# Nanobody replacements against a mannose PTS EIIAB component

The target was the PTS system mannose-specific EIIAB component from Eubacteriales, possibly a single domain of it.

Target sequence: MARTIILATHGHLGEAVREACELVMGKQEDVDVMSIVAGVGADDIYHFFCDKIREAMEKSNALPLVLVDILGGSAYGQAVRMLKDYDISVITGLNLPMLIEVLMMRGELSYSELSDLACEVGKTGVTRMDRALLAAE

Starting nanobody (VHH), numbered sequentially along the chain: QVQLQESGGGLVQAGGSLRLSCAASAAISSFFSVGWYRQAPGKERAAAAAAYKSGYTVAADSVKGRFTISRDNAKNTVYLQMNSLKPEDTAVYYCAALDFREELKLYWGQGTQVTVSS

Predicted starting complex, target first:
Amino acid sequence: MARTIILATHGHLGEAVREACELVMGKQEDVDVMSIVAGVGADDIYHFFCDKIREAMEKSNALPLVLVDILGGSAYGQAVRMLKDYDISVITGLNLPMLIEVLMMRGELSYSELSDLACEVGKTGVTRMDRALLAAE
Amino acid sequence: QVQLQESGGGLVQAGGSLRLSCAASAAISSFFSVGWYRQAPGKERAAAAAAYKSGYTVAADSVKGRFTISRDNAKNTVYLQMNSLKPEDTAVYYCAALDFREELKLYWGQGTQVTVSS
Repeated sequence: MARTIILATHGHLGEAVREACELVMGKQEDVDVMSIVAGVGADDIYHFFCDKIREAMEKSNALPLVLVDILGGSAYGQAVRMLKDYDISVITGLNLPMLIEVLMMRGELSYSELSDLACEVGKTGVTRMDRALLAAE
Repeated sequence: QVQLQESGGGLVQAGGSLRLSCAASAAISSFFSVGWYRQAPGKERAAAAAAYKSGYTVAADSVKGRFTISRDNAKNTVYLQMNSLKPEDTAVYYCAALDFREELKLYWGQGTQVTVSS
């Protein structure tokens, strides 16, 4: 049973990042996505987290890892409310390198190490290249 | 395109060591990540260790402290040093590389057998 990954983002970003991961890795189970579109309010997001965290705990007896789009956004805010009941990690700045590596390693790392990996590769997966840097190579 | 070829597998007694090598047909510094996976009989393929472009490395809990991944960019080769081997480490070991730049593709080698006898 793989540890559940929960994605929550404004718009369909989470669905798109999951789709991109599946192009590389094949179909991925235990990846739940909330897309915050028109008509989705704070209570909807909160109940999504309540339901999906409970389901993940029942399914695998393991805390899910929560990945959200942006620090301070509504997905972040509602995920942080869950800390009252669950000692989950909430990782912001969801991007493709982050999700790929989380999915590749989730079966073999402790929760704490998986959380650290998500942060590390999410940050280091963003780089800069320009003419000066290319020429220096 | 990218080709990965493992070597260094074999039969070893418990407590022994092996060093696996993975030769890549493309510069290993260009991959987002490189890693070693293993598949034991009757089990699914699982990550053993990974190294990232940043220099960050991880190892699975089951092998932490015993397995070390490293790279030699000049030889275009990734290594897995396996120490204090246990019968439970018996598996086919695969080299893998993740490359976003050219094809958004996860490349796999053909595998090398490691057998640890008690």

All structures and binding outcomes here came from computation rather than measurement.

## CDR2, CDR3 and the target helices

Y56F appeared to impair predicted binding to the target. In CDR2 of the starting binder, Y56 lay against target L117 and E120. Phenylalanine lacks only the hydroxyl, which suggested that this polar tip mattered, although the mutant could not be placed reliably. The starting design remained the parent, the best design so far.

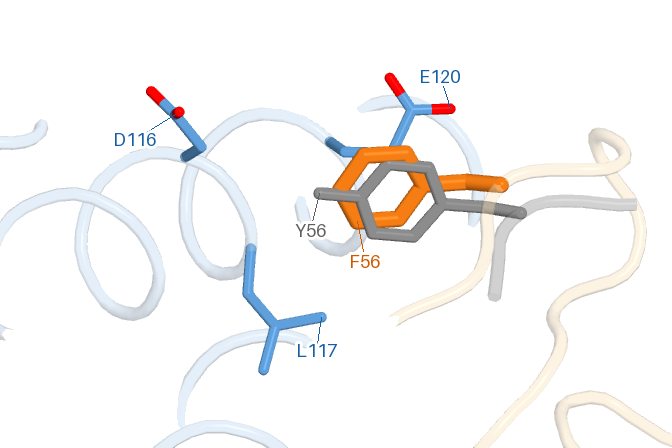
Y56F beside target D116, L117 and E120, with the old side chain gray, the new one orange and target residues blue. Dashes in these pictures mark polar contacts in a single prediction; the description keeps to bonds found in a majority of the models.

The predicted effect on affinity of Y52I, F100M and L106R together was beneficial. Binder I52 lost the tyrosine's hydrogen bond to target E101 but touched target L117, V121 and T124. In CDR3, M100 kept target P97 and let go of I100, while R106 kept target M104 and added a salt bridge to E101. That charge pair plausibly outweighed the losses, though no replacement was isolated. This mutant became the parent.

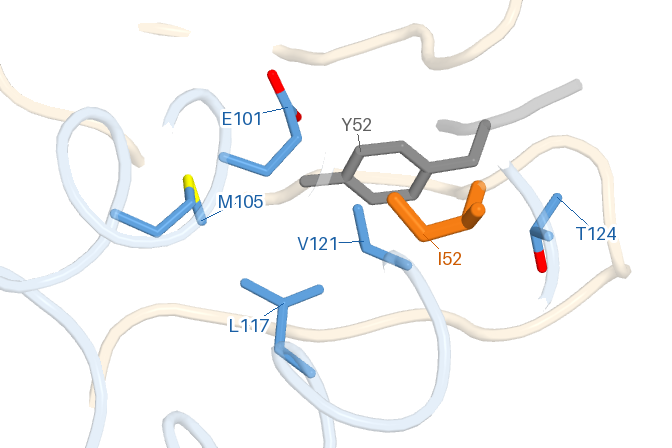
Y52I among target E101, M105, L117, V121 and T124.

The modelled outcome of I52Y was a more stable complex. The restored tyrosine gave up target T124, kept L117 and V121, and regained its hydrogen bond to E101. Binder S33 lost its own bond to that glutamate, while binder Y56 gained one to the target L117 backbone. A ring with a polar tip seemed to suit this partly greasy, partly acidic patch. The new parent carried just F100M and L106R.

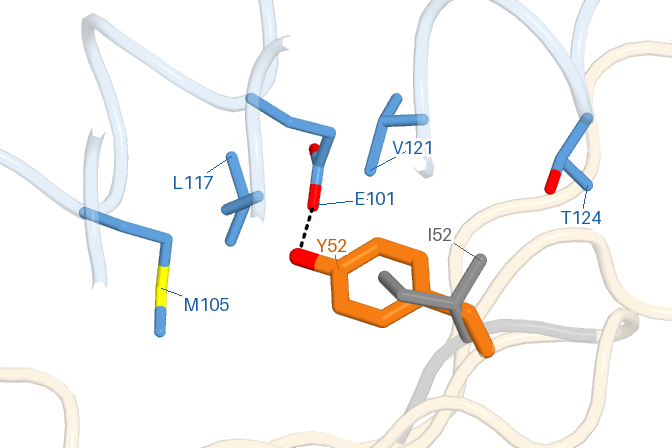
I52Y among target E101, M105, L117, V121 and T124.

Grafting S33R and Y56W onto the parent greatly loosened its predicted grip. Binder S33 had grazed target E101, and binder Y56 had rested on target L117 and E120. No dependable pose emerged. Either larger side chain might have crowded the interface, and tryptophan also removed the tyrosine hydroxyl.

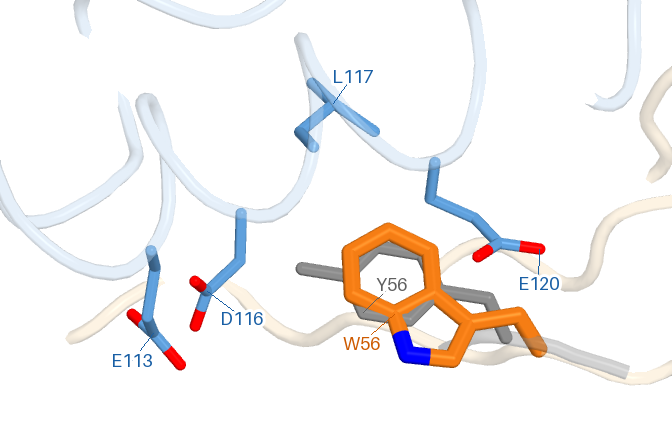
Y56W beside target E113, D116, L117 and E120.

Y52P, L98G and E103F together appeared to impair predicted binding severely. Binder L98 and E103 had only brushed target E101 and V24, respectively, whereas binder Y52 had supplied both packing and a hydrogen bond. Proline there was the obvious suspect, but three replacements and an uncertain pose left the cause open.

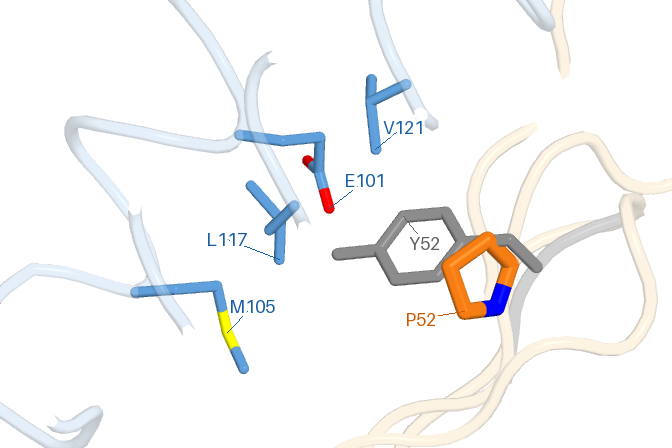
Y52P laid onto the parent's pose, with target E101, M105, L117 and V121.

## Around target M104, M105 and L109

No effect on affinity was expected from A50S. Alanine and serine at this CDR2 position both made only glancing contact with target M105, so the added hydroxyl apparently had little to gain or disturb. The parent was kept.

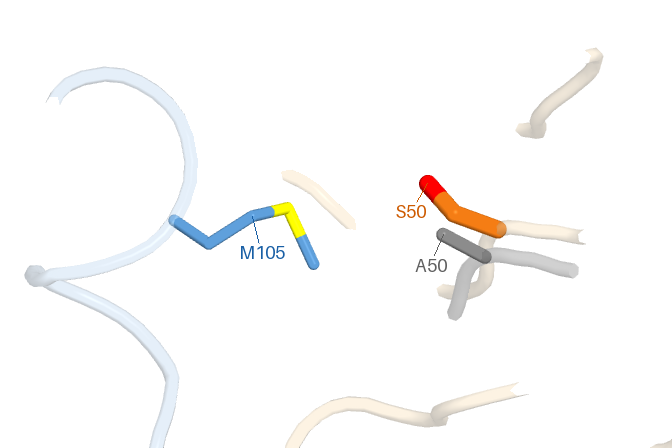
A50S next to target M105.

The computed outcome of V58F was a strongly destabilized complex. Binder V58 had sat against target L109, and the mutant found no convincing placement. A space suited to a small branched side chain may have been too tight for a phenyl ring.

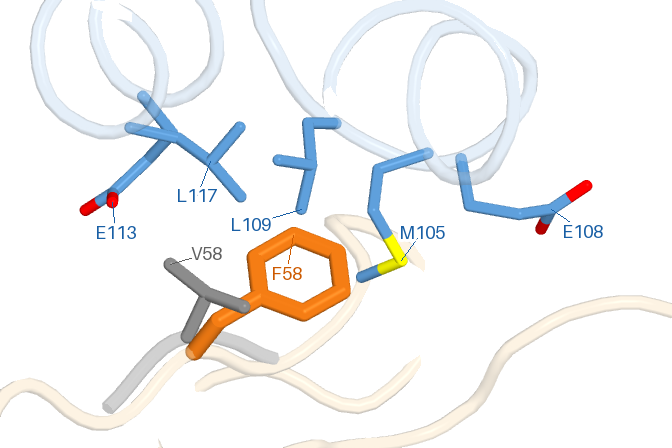
V58F laid onto the parent's pose, with target M105, E108, L109, E113 and L117.

Adding K53I, E102D and R106L to the parent loosened its modelled grip. Binder position 53 still only skimmed target T124, and binder position 102 still had no lasting contact. Binder L106 kept target M104 but lost the salt bridge to E101, the likeliest cause. Binder S33 recovered its hydrogen bond to that glutamate, while binder Y56 lost its bond to the target backbone.

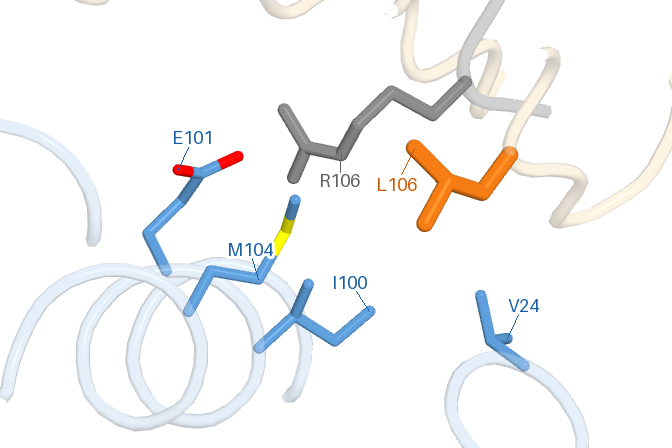
R106L with target V24, I100, E101 and M104.

S30T with A50S appeared to have essentially no effect on predicted binding. Binder position 30 made no consistent contact, and S50 stayed at the fringe of target M105. Binder L104 slipped off target I100 at no evident cost.

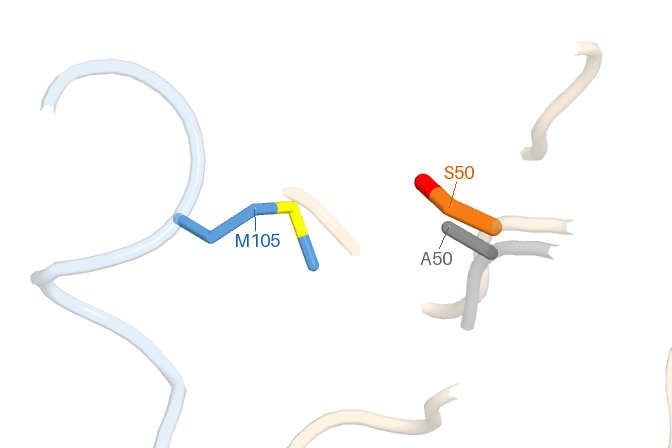
A50S beside target M105.

## Across the three binding loops

For S30T alone, the expected effect on affinity was again negligible. Neither side chain engaged the target steadily, so the extra methyl group in CDR1 presumably had nothing to pack against. Neither S30T mutant was carried forward.

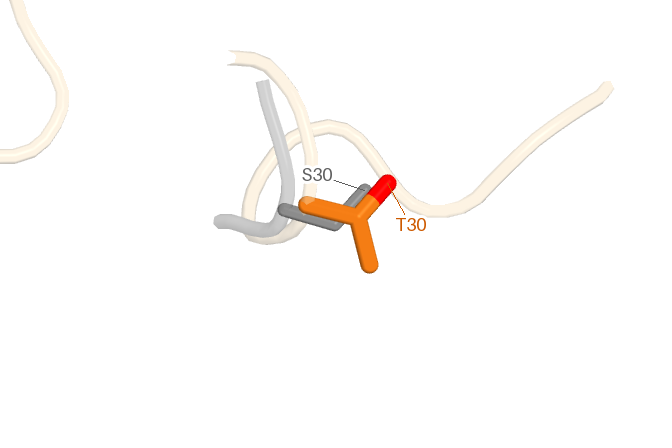
S30T, with no target residue close enough to draw.

The predicted outcome of Y52H was a much less stable complex. Binder Y52 had bonded to target E101 while covering L117 and V121, and the histidine mutant had no trustworthy pose. Losing that bond was probably not the whole story, since isoleucine had held a pose without it. Histidine is shorter than tyrosine and more polar than isoleucine, so it may have served neither role.

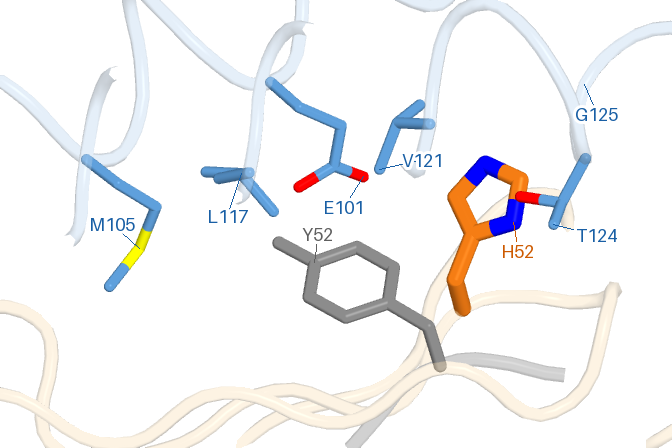
Y52H among target E101, M105, L117, V121, T124 and G125.

Grafting K53I, M100F and K105R onto the parent left its computed grip about unchanged. Binder F100 reached target I100 as well as P97, while binder L104 lost target I100, perhaps an even trade. Binder position 53 remained marginal and 105 had no steady partner. The parent stayed.

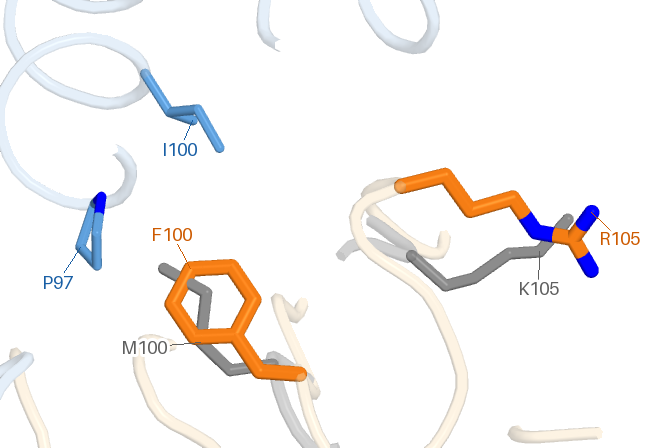
M100F and K105R with target P97 and I100.

A50S with R106L appeared to impair modelled binding severely. Leucine again kept target M104 and forfeited the salt bridge to E101. Binder Y56 lost its hydrogen bond and V58 its packing on target L109, although binder F32 and S33 gained contacts with target E101. Since A50S alone had been neutral, the result pointed to the missing arginine.

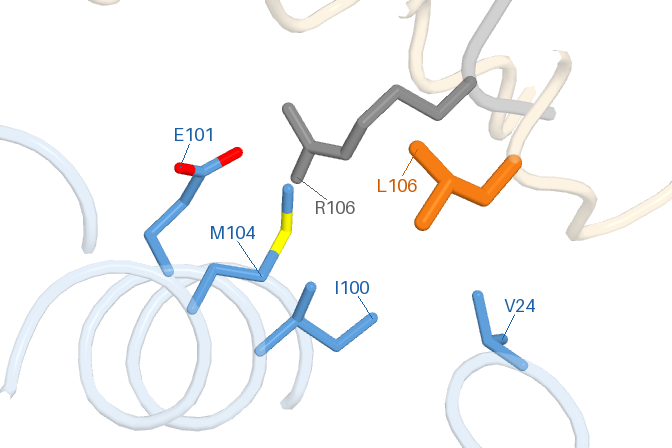
R106L beside target V24, I100, E101 and M104.

The predicted effect of S54I on affinity was strongly detrimental. Binder S54 had nestled against target T124 and hydrogen-bonded to it. Isoleucine removes the hydroxyl and adds branched bulk, and without a reliable pose those explanations could not be separated.

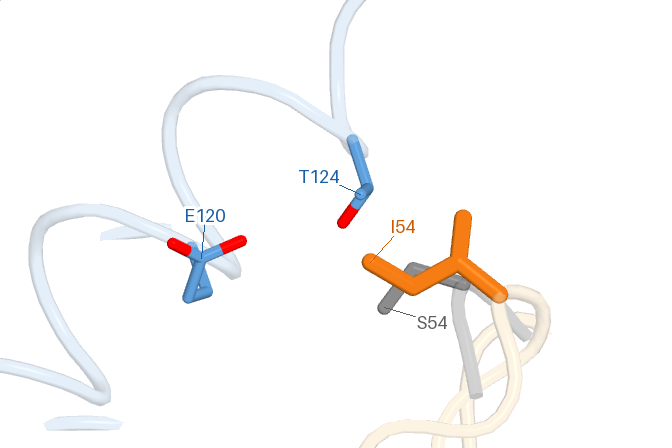
S54I near target E120 and T124.

## CDR3 charges and the aromatic patch

The computed outcome of A50S with E102R was a more stable complex. Binder S50 lightly touched target E101 and M105, and binder R102, like the glutamate before it, had no steady partner. However, neighbouring binder R101 gained a salt bridge to target E137, while binder L104 lost target L96. A50S alone had done little, so the charge reversal probably helped indirectly, perhaps by freeing R101 or by complementing an acidic target surface. Both replacements entered the parent.

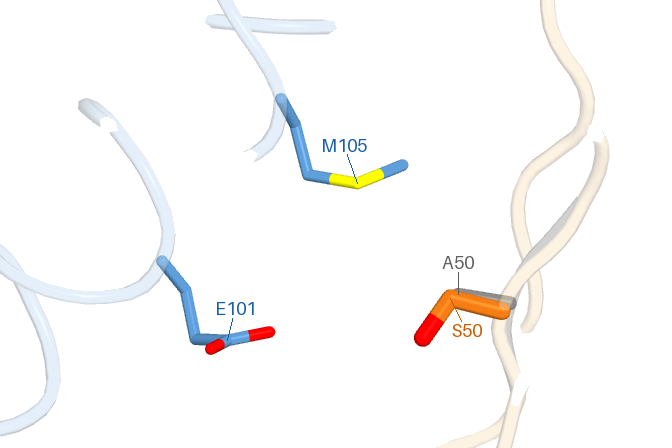
A50S with target E101 and M105.

Grafting F32Y and R106K onto this parent greatly loosened its predicted grip. Binder F32 had covered target P97, V121, T124 and G125, a largely nonpolar patch where a hydroxyl might be hard to bury. Lysine kept the charge of binder R106 but lacked the guanidinium group that had paired with target E101. The pose was uncertain, and either replacement could have been responsible.

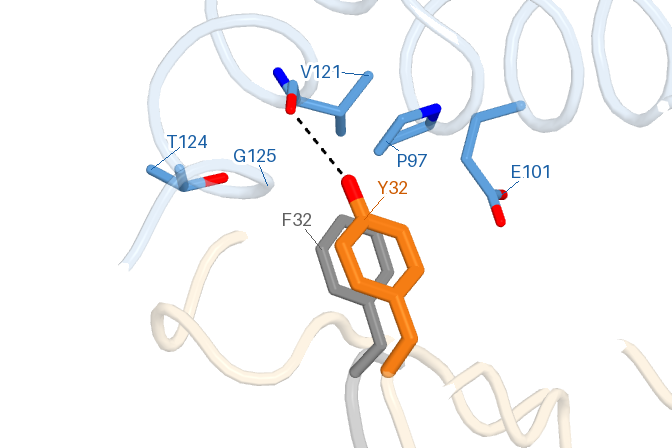
F32Y among target P97, E101, V121, T124 and G125.

F32W, Y52W and S54I together appeared to impair computed binding severely. Binder F32 and Y52 had both leaned on target V121, so two larger rings might have competed for room. No credible pose was found, and because S54I had already been very damaging alone, the tryptophans could not be judged separately.

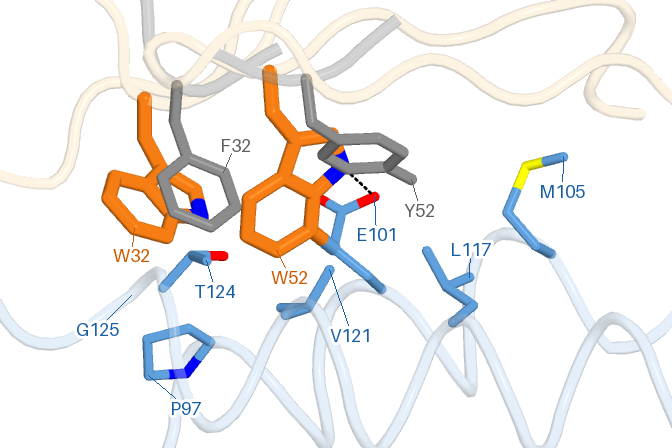
F32W and Y52W with target P97, E101, M105, L117, V121, T124 and G125.

The expected effect of R101K on affinity was strongly detrimental. Binder R101 had formed a salt bridge with target E137, whereas lysine held no steady contact, and binder K64 also lost its packing on target E113. Charge alone seemed insufficient, perhaps because arginine reaches farther and offers a carboxylate two hydrogen bonds.

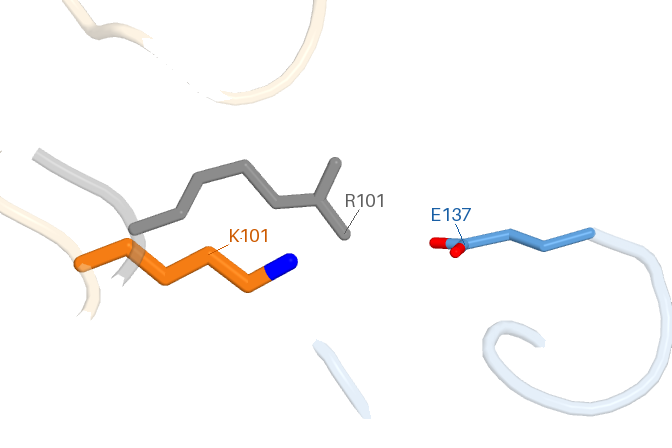
R101K with target E137.

## The whole interface

The best design carried A50S, F100M, E102R and L106R. It was predicted to bind far better than the starting nanobody, with moderate confidence in the modelled interface.

Final sequence: QVQLQESGGGLVQAGGSLRLSCAASAAISSFFSVGWYRQAPGKERAAAASAYKSGYTVAADSVKGRFTISRDNAKNTVYLQMNSLKPEDTAVYYCAALDMRRELKRYWGQGTQVTVSS

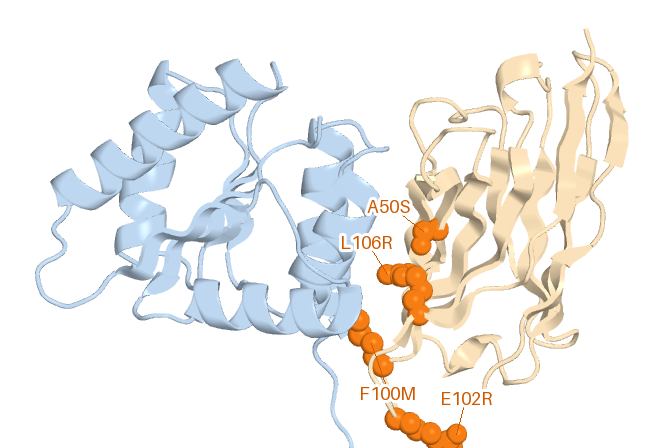
The final complex, with the target pale blue, the binder pale orange and side chains that differ from the start as orange spheres.

The predictions favored a binder that combined nonpolar packing with partners for the target's glutamates. That meant arginine at binder 106 for target E101 and M104, arginine at binder 101 for target E137, and tyrosines at binder 52 and 56 for packing and hydrogen bonds around target E101 and L117. Binder F32 covered the patch around target P97 and V121. The binder's framework added contacts, never varied, from Y37, A46, A47, A60, D61 and K64 along the target stretch from M104 to E113.

The predictions also favored a small serine at binder 54, a compact valine at 58 and, alongside S50, arginine over glutamate at 102. Binder positions 30, 50, 53, 100 and 105 seemed tolerant of what was tried. The replacements to avoid were those that added bulk at 54 or 58, removed either tyrosine, or swapped out a salt-bridging arginine, even for lysine at 101.